# Substitutions in a minibinder against a CopG family protein

The starting design is a helical minibinder of 70 residues, modelled with its third and fourth helices lying against a ribbon-helix-helix protein of the CopG family from Chloroflexota. All structures and binding effects described here are computed estimates, and only experiments could confirm them.

Target sequence: MPTKKRTISVRLDEDEARRLEHAARLRRQSRGAFLEQAGDEAARRVLLDWAIARYREGRATFSDLAARTGLGVEEIMTALGGADPDAGLQMFLASCRTVADTQQHPEFLQLGEEAVRLVRAELARGGLDLDYGSSSASRGQSKSPDSA

Starting design: STFFEKSAQYRIDRLKDYPDVLRQLLDIVFIEDPDDEGLSLREKHIKKMVKIARLFIENLPVFARALFGV

The two are predicted to dock like this:
């Protein structure tokens, strides 16, 4: 099966090229392999941020976003959970409601609601403490509208 | 939010299995903790529910698939 790779040419100044060659050598990679990997990592971060913004607009499904970005559905969902902890908490409450209804234990929902209040208080006290370490903390999206 | 929040009601087959998944998570996550000495029953339940809520934040894709059939 033929690969569908395309060639991209870039121009680097001497210092940039030297650093690239040195870094690639330390990883025991060709310059091309290093650049290919680093470029893909950067592209994924950009596409992921875009996909999260699209999902919050309420007009795209995870499947649509995966198809449009080439990212995996699980990858997008995981990043959304870290960027929007309220989505996870709302799913937790829906689960508590389902258990309370199906097991005829309405106090189970009351306990779930109390737990959500406690977790939200933790989040408010520490900001994005439950940001699962996506390493994107230096971006300017730490003031997400869902932090209220 | 598209169909995410609205589709929970008609997922009957998944809802039927969901209490067992949550129960199993409770069994796995709630290892007895010596620091729970002195807590009332309600306080122990709240502490367990907080741990589960944090798991939902950390593992959203797994629970979204289980709950909504993605």
């Amino acid at each position: 099966m033929p690969t569908k790779k395309r060639t991209i040419s870039v121009r680097l100044d001497e210092d940039e090229a030297r650093r690239l060659e040195h870094a690639a050598r330390l990883r025991r990679q060709s310059r091309g392999a290093f650049l290919e990997q680093a470029g893909d990592e950067a592209a994924r971060r950009v596409l992921l941020d875009w996909a999260i913004a699209r999902y919050r607009e309420g007009r795209a499904t995870f499947s649509d976003l995966a198809a449009r970005t080439g990212l995996g559905v699980e990858e997008i969902m995981t990043a959304l959970g870290g960027a929007d902890p309220d989505a996870g908490l709302q799913m937790f409450l829906a689960s508590c409601r389902t258990v309370a209804d199906t097991q005829q234990h309405p106090e189970f929902l009351q306990l779930g609601e109390e737990a959500v209040r406690l977790v939200r208080a933790e989040l408010a006290r520490g900001g994005l403490d439950l940001d699962y370490g996506s390493s994107s903390a230096s971006r300017g999206q730490s003031k997400s509208p869902d932090s209220a | 939010s598209t169909f995410f929040e609205k589709s929970a009601q008609y997922r009957i087959d998944r809802l039927k299995d969901y209490p067992d998944v949550l129960r199993q998570l409770l069994d796995i996550v709630f290892i007895e903790d010596p620091d729970d000495e002195g807590l009332s029953l309600r306080e122990k339940h709240i502490k367990k529910m907080v741990k589960i809520a944090r798991l939902f934040i950390e593992n959203l894709p797994v629970f979204a698939r289980a709950l909504f059939g993605v």

Binder helix 3 supplies most of the interface. Its M49, I52, A53 and F56 gather around target F92, its H45 and I46 rest on target L111, and its R54 forms a salt bridge with target E122. From helix 4, binder L60, L67 and F68 meet target M91. Each design is compared with the parent sequence, meaning the best one so far.

## Y18F/F56K

What happens when the binder takes Y18F in a loop and F56K in helix 3? Predicted affinity is lower, and the parent sequence stays. F56 lies against target M91 and F92, while Y18 only grazes target T98. The variant cannot be placed reliably, so its contacts are unknown, but a charged lysine plausibly suits that nonpolar patch less well than a ring.

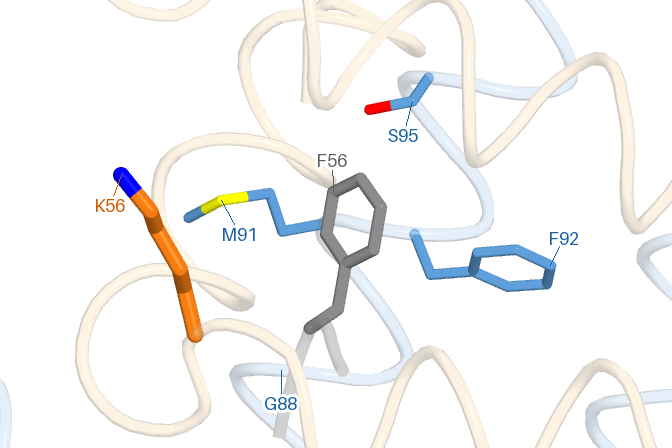
F56K on the parent's pose, with the old side chain gray, the new one orange and target G88, M91, F92 and S95 blue. These views use one predicted model apiece and draw its polar contacts as dashes; only those that persist from model to model count as bonds in the text.

## L15Q/M49V

How does the loop substitution L15Q fare with M49V in helix 3? The predicted effect is negative, so neither is kept. Binder L15 brushes target T98, whereas M49 reaches target F92, F108 and L111. No dependable model of the new complex emerges. The shorter valine may fill that hydrophobic space poorly, though L15Q could also contribute.

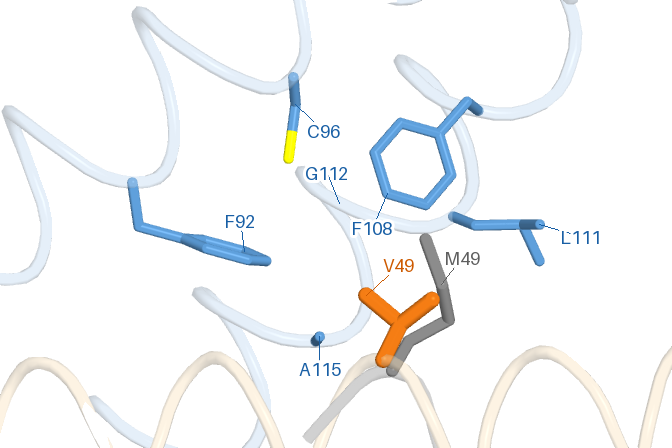
M49V beside target F92, F108, L111 and A115.

## L22V/L60Q

Does it matter if two leucines change, through L22V in helix 2 and L60Q in helix 4? Predicted affinity is about the same, and the parent sequence is retained. Binder V22 keeps the contact with target V99 and adds Q103. Where L60 rests on target G81 and M91, Q60 only skims them and their neighbours. The binder also moves, separating its I57 from target L130 and its A64 from target M77. Neither leucine appears essential.

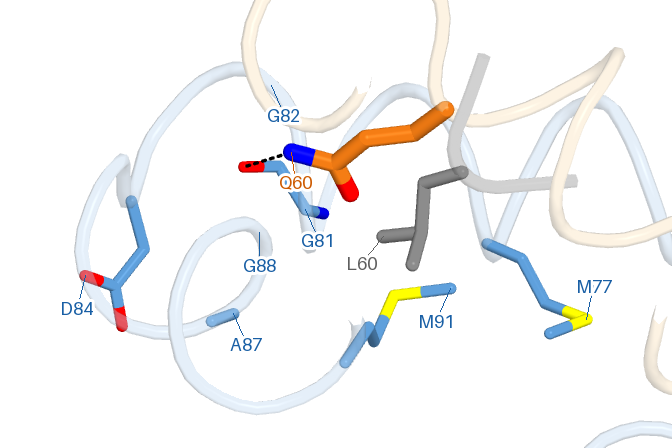
L60Q near target M77, G81, G88 and M91.

## R54K/L60P

What follows from R54K in helix 3 and L60P in helix 4? Predicted affinity is much higher, and this design becomes the parent sequence. K54 preserves the salt bridge to target E122, lies against target D129 and L130, and hydrogen bonds to the D129 backbone. P60 meets target G82 in place of G81 and M91.

As the binder resettles, its F3 gains target H105 and E107 and its F4 gains target F108, while some contacts lapse, including binder L22 with target V99. Proline is often well accommodated at the start of a helix and may encourage this placement, but neither substitution is tested alone.

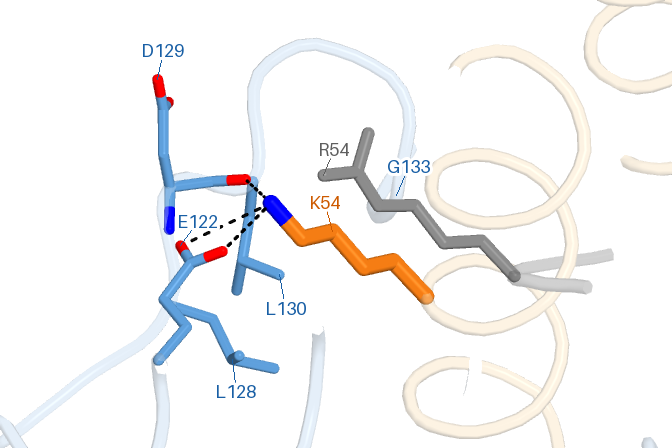
R54K with target E122, L128, D129 and L130.

## K51R/F68Q

Where do K51R in helix 3 and F68Q in helix 4 lead? The predicted effect is strongly negative, and both are dropped. In the parent, K51 touches target Y132 and F68 covers target M91 and A94. Neither replacement holds a lasting contact, and helix 1 slips from target H105 and F108. Exchanging a hydrophobic ring for a polar amide may remove an anchor, although K51R could share the blame.

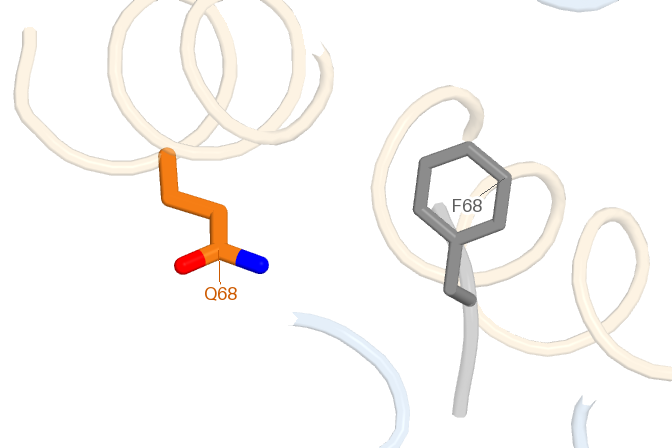
F68Q with the old binder laid onto the new pose and no target residue within drawing range.

## K6H/G69Q

What do K6H in helix 1 and G69Q in the terminal loop do? They leave predicted affinity far lower, so the parent sequence stands. K6 lightly touches target Q103, but H6 meets target T61 in a rearranged complex. Binder L26 and V29 take over target F108 from binder F4 and S7. Position 69 has no stable contact before or after, and the contacts do not explain why the binder moves.

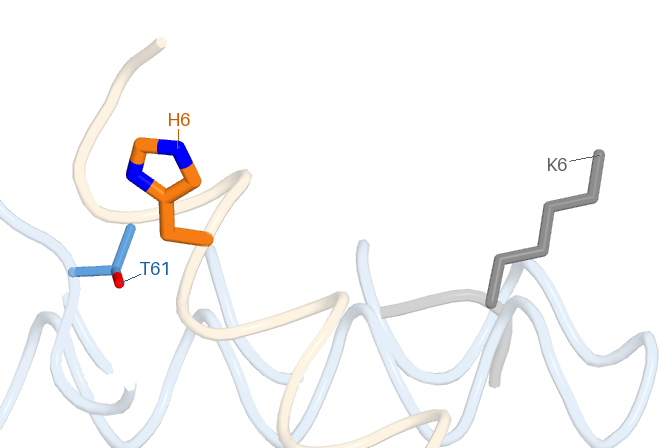
K6H beside target T61, with the old binder laid onto the new pose.

## R11W/D36N/R42E/K54R

How does the binder respond to R11W in helix 1, D36N in a loop, and R42E and K54R in helix 3? The predicted effect is positive, and all four pass into the parent sequence. Like R11, W11 touches target F108 and hydrogen bonds to target S95, but its ring also fits against target F92, S95 and C96. Tryptophan offers a broad nonpolar face and a hydrogen bond donor, which plausibly suits this mixed patch.

Binder position 36 stays off the interface, and position 42 still just grazes target L111. The restored R54 keeps the salt bridge to target E122 but gives up D129 and L130. In the adjusted pose, binder P61 gains target F62 and binder K51 leaves target Y132. W11 is an appealing explanation, but its share cannot be isolated.

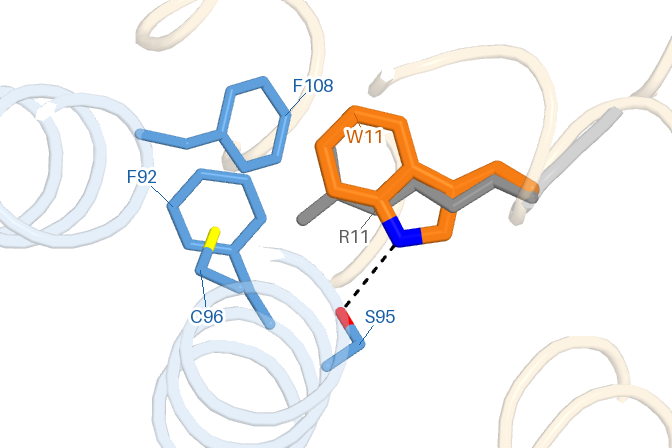
R11W among target F92, S95, C96 and F108, overlaid in the new pose.

## S7W/H45I

What comes of pairing S7W in helix 1 with H45I in helix 3? Predicted affinity is much lower, and the pair is discarded. S7 touches target F108, while W7 also spreads over target F92, C96 and V99 and hydrogen bonds to S95. However, binder W11 loses target F92, and I45 lacks the histidine's contact with target L111. The tryptophans may compete for the same patch, so a well-connected new residue need not improve the whole interface.

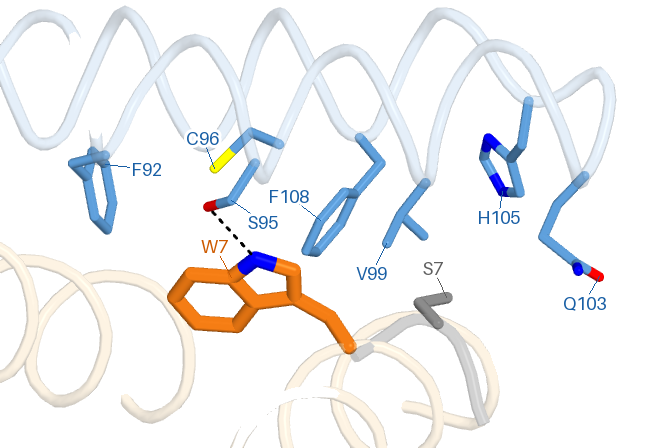
S7W with target F92, S95, C96, V99 and F108.

## L41E/P60R

Do the charges introduced by L41E in helix 3 and P60R in helix 4 make a difference? The predicted effect is roughly neutral, and the parent sequence is unchanged. Binder position 41 stays clear of the target. R60 trades proline's contact with target G81 for A87, G88 and M91, suggesting that proline is not indispensable in this background.

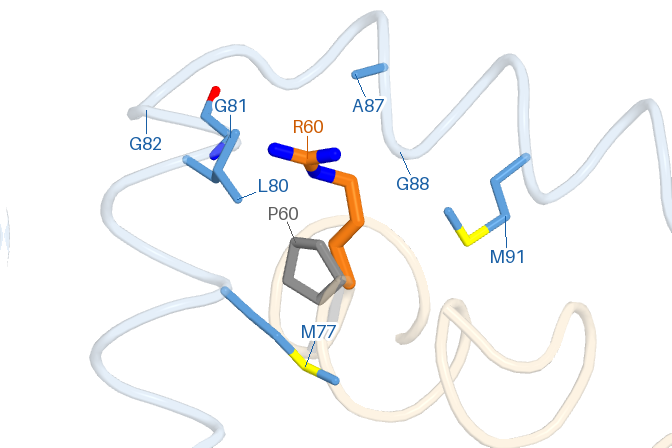
P60R near target G81, A87, G88 and M91, overlaid in the new pose.

## I52K/F56I

How do I52K and F56I, a turn apart on helix 3, play out? Predicted affinity is sharply lower, so neither carries forward. I56 still meets target M91 and F92, but K52 only brushes the F92 ring on which I52 rests. The binder shifts, and its W11 loses target F92, C96 and the hydrogen bond to S95. Added charge and reduced bulk probably disturb this hydrophobic cluster.

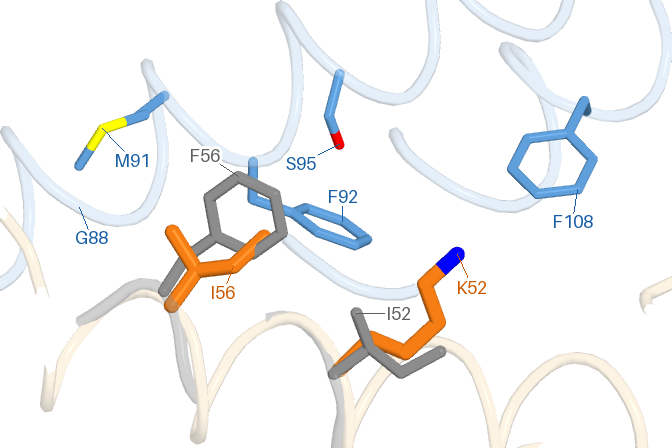
I52K/F56I beside target M91, F92, S95 and F108, overlaid in the new pose.

## Y10M/D20K

What is the result of Y10M in helix 1 with D20K in helix 2? Predicted affinity hardly changes, and the parent sequence remains. Y10 lies on target T98 and V99, while M10 reaches target V99, T102 and Q103. Binder position 20 makes no persistent contact with either charge. Methionine seems to exchange one set of contacts for a comparable one.

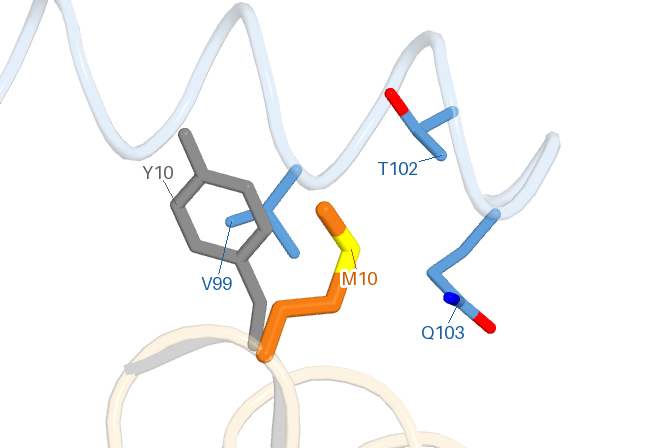
Y10M with target V99, T102 and Q103, overlaid in the new pose.

## F4Y/R54I/E58D/F68V

What if F4Y in helix 1, R54I and E58D in helix 3, and F68V in helix 4 arrive together? Their predicted effect is strongly negative, and none is adopted. Y4 keeps target F108 but loses L111. I54 cannot form the salt bridge to target E122 and merely skims V119 and L128. V68 gives up target M91 and A94, while binder position 58 remains out of contact. Any of these losses could matter.

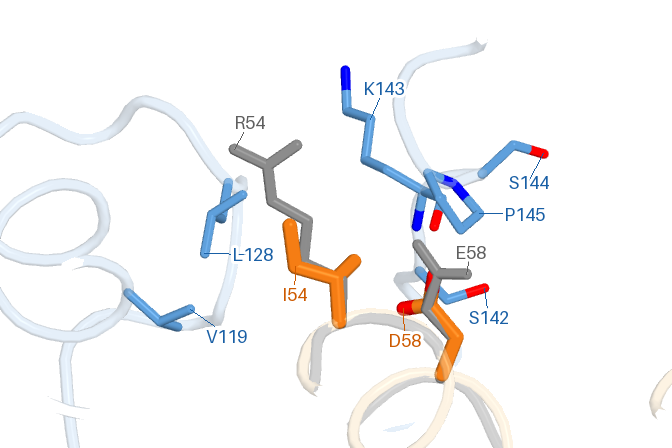
R54I/E58D near target V119, L128 and K143, overlaid in the new pose.

## F4N/N36L/K47R/I52L

How does a design with F4N in helix 1, N36L in a loop, and K47R and I52L in helix 3 compare? Its predicted affinity is lower, so it is set aside. N4 loses the ring's contacts with target F108 and L111, and L52 has only a glancing contact with target F92. Binder positions 36 and 47 stay unengaged, while binder F3 moves off target H105 and E107. Looser hydrophobic packing is a likely cause.

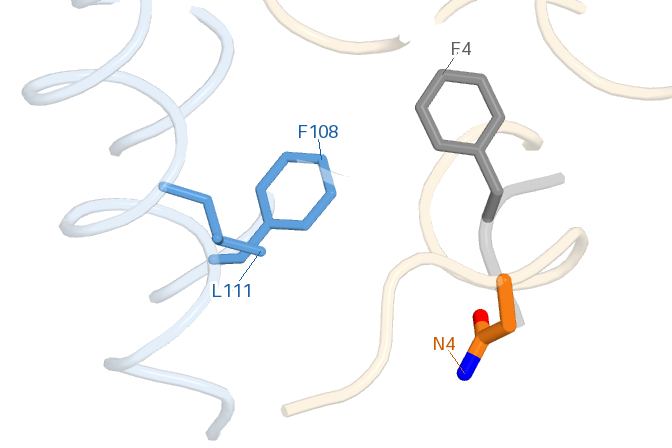
F4N beside target F108 and L111.

## A53R/E58N

What do A53R and E58N bring to helix 3? The predicted effect is large and negative, leaving the parent sequence in place. A53 sits directly against target F92, whereas E58 has no regular partner on the target. The new complex is too uncertain to read, but a long, charged arginine probably cannot fit where alanine does.

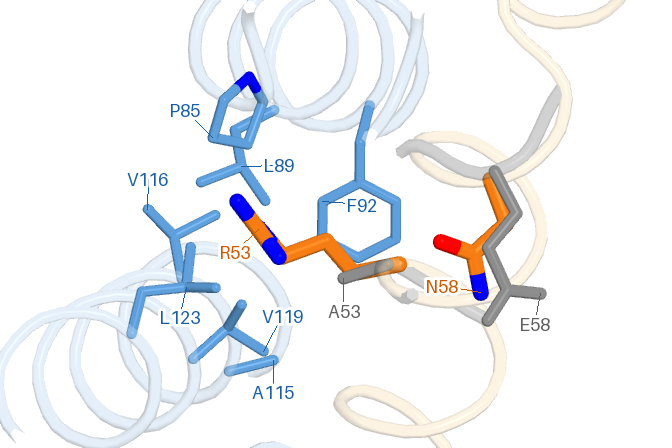
A53R/E58N on the parent's pose, with target L89, F92, A115 and V119.

## F4Y/M49V

What happens when F4Y in helix 1 joins M49V in helix 3? Predicted affinity is far lower, and both are rejected. Y4 again holds target F108 without L111. V49 keeps target F92 and gains A115, but releases F108 and L111. Binder H45 also leaves target L111, so poorer coverage of this leucine may underlie the result.

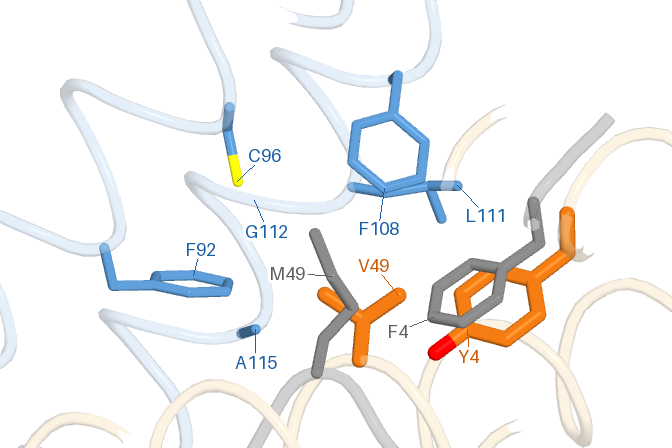
F4Y/M49V with target F92, F108, L111 and A115.

## E43T/I57R

How do E43T and I57R, toward opposite ends of helix 3, affect the design? They have a strongly negative predicted effect and are not retained. E43 has no settled target contact, while I57 nestles against target P85 and L89. The variant's placement is unreliable, so a mismatch between arginine and that nonpolar surface remains an inference.

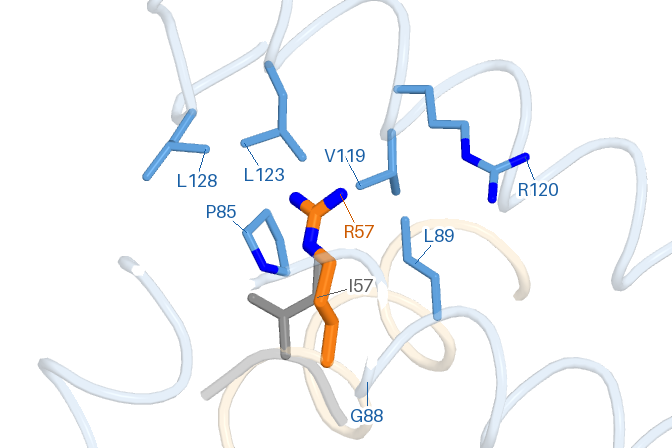
I57R on the parent's pose, near target P85, G88, L89 and V119.

## What this target wants from a binder

The best design carries R11W/D36N/R42E/L60P relative to the start. Its predicted affinity is much higher, and its interface is modelled with confidence.

Final sequence: STFFEKSAQYWIDRLKDYPDVLRQLLDIVFIEDPDNEGLSLEEKHIKKMVKIARLFIENPPVFARALFGV

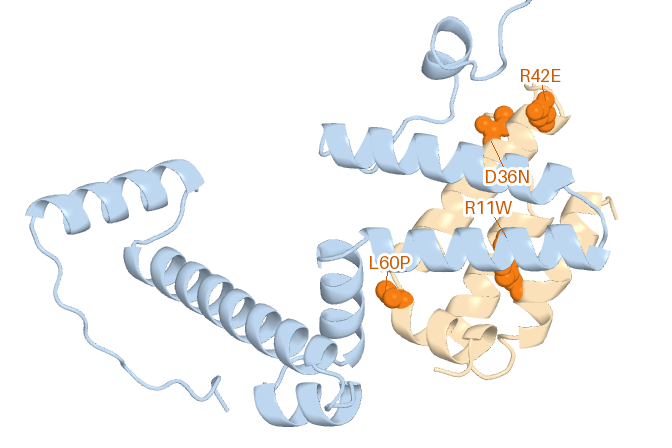
The whole final complex, with the target pale blue, the binder pale orange and side chains that differ from the start as orange spheres.

The predictions favor a hydrophobic face around target F92, F108 and L111. Binder helix 3 supplies it with a long M49, a branched I52, a small A53 and an aromatic F56, flanked by H45, I46 and V50. Helix 1 adds the rings of F3, F4 and W11, the last also hydrogen bonding to target S95, with a small S7 between them. Farther out, the favored designs keep nonpolar I57 on target P85 and L89, aromatic F68 on target M91 and A94, and arginine or lysine at binder position 54 opposite target E122. Binder positions 10 and 60 appear more tolerant.

Because substitutions always come in groups, rules for single positions remain inferences. On the binder, the predictions argue against charge at 52, 53, 56 or 57, shorter side chains at 49 or 68, more polar ones at 4, and a bulky ring at 7 beside W11.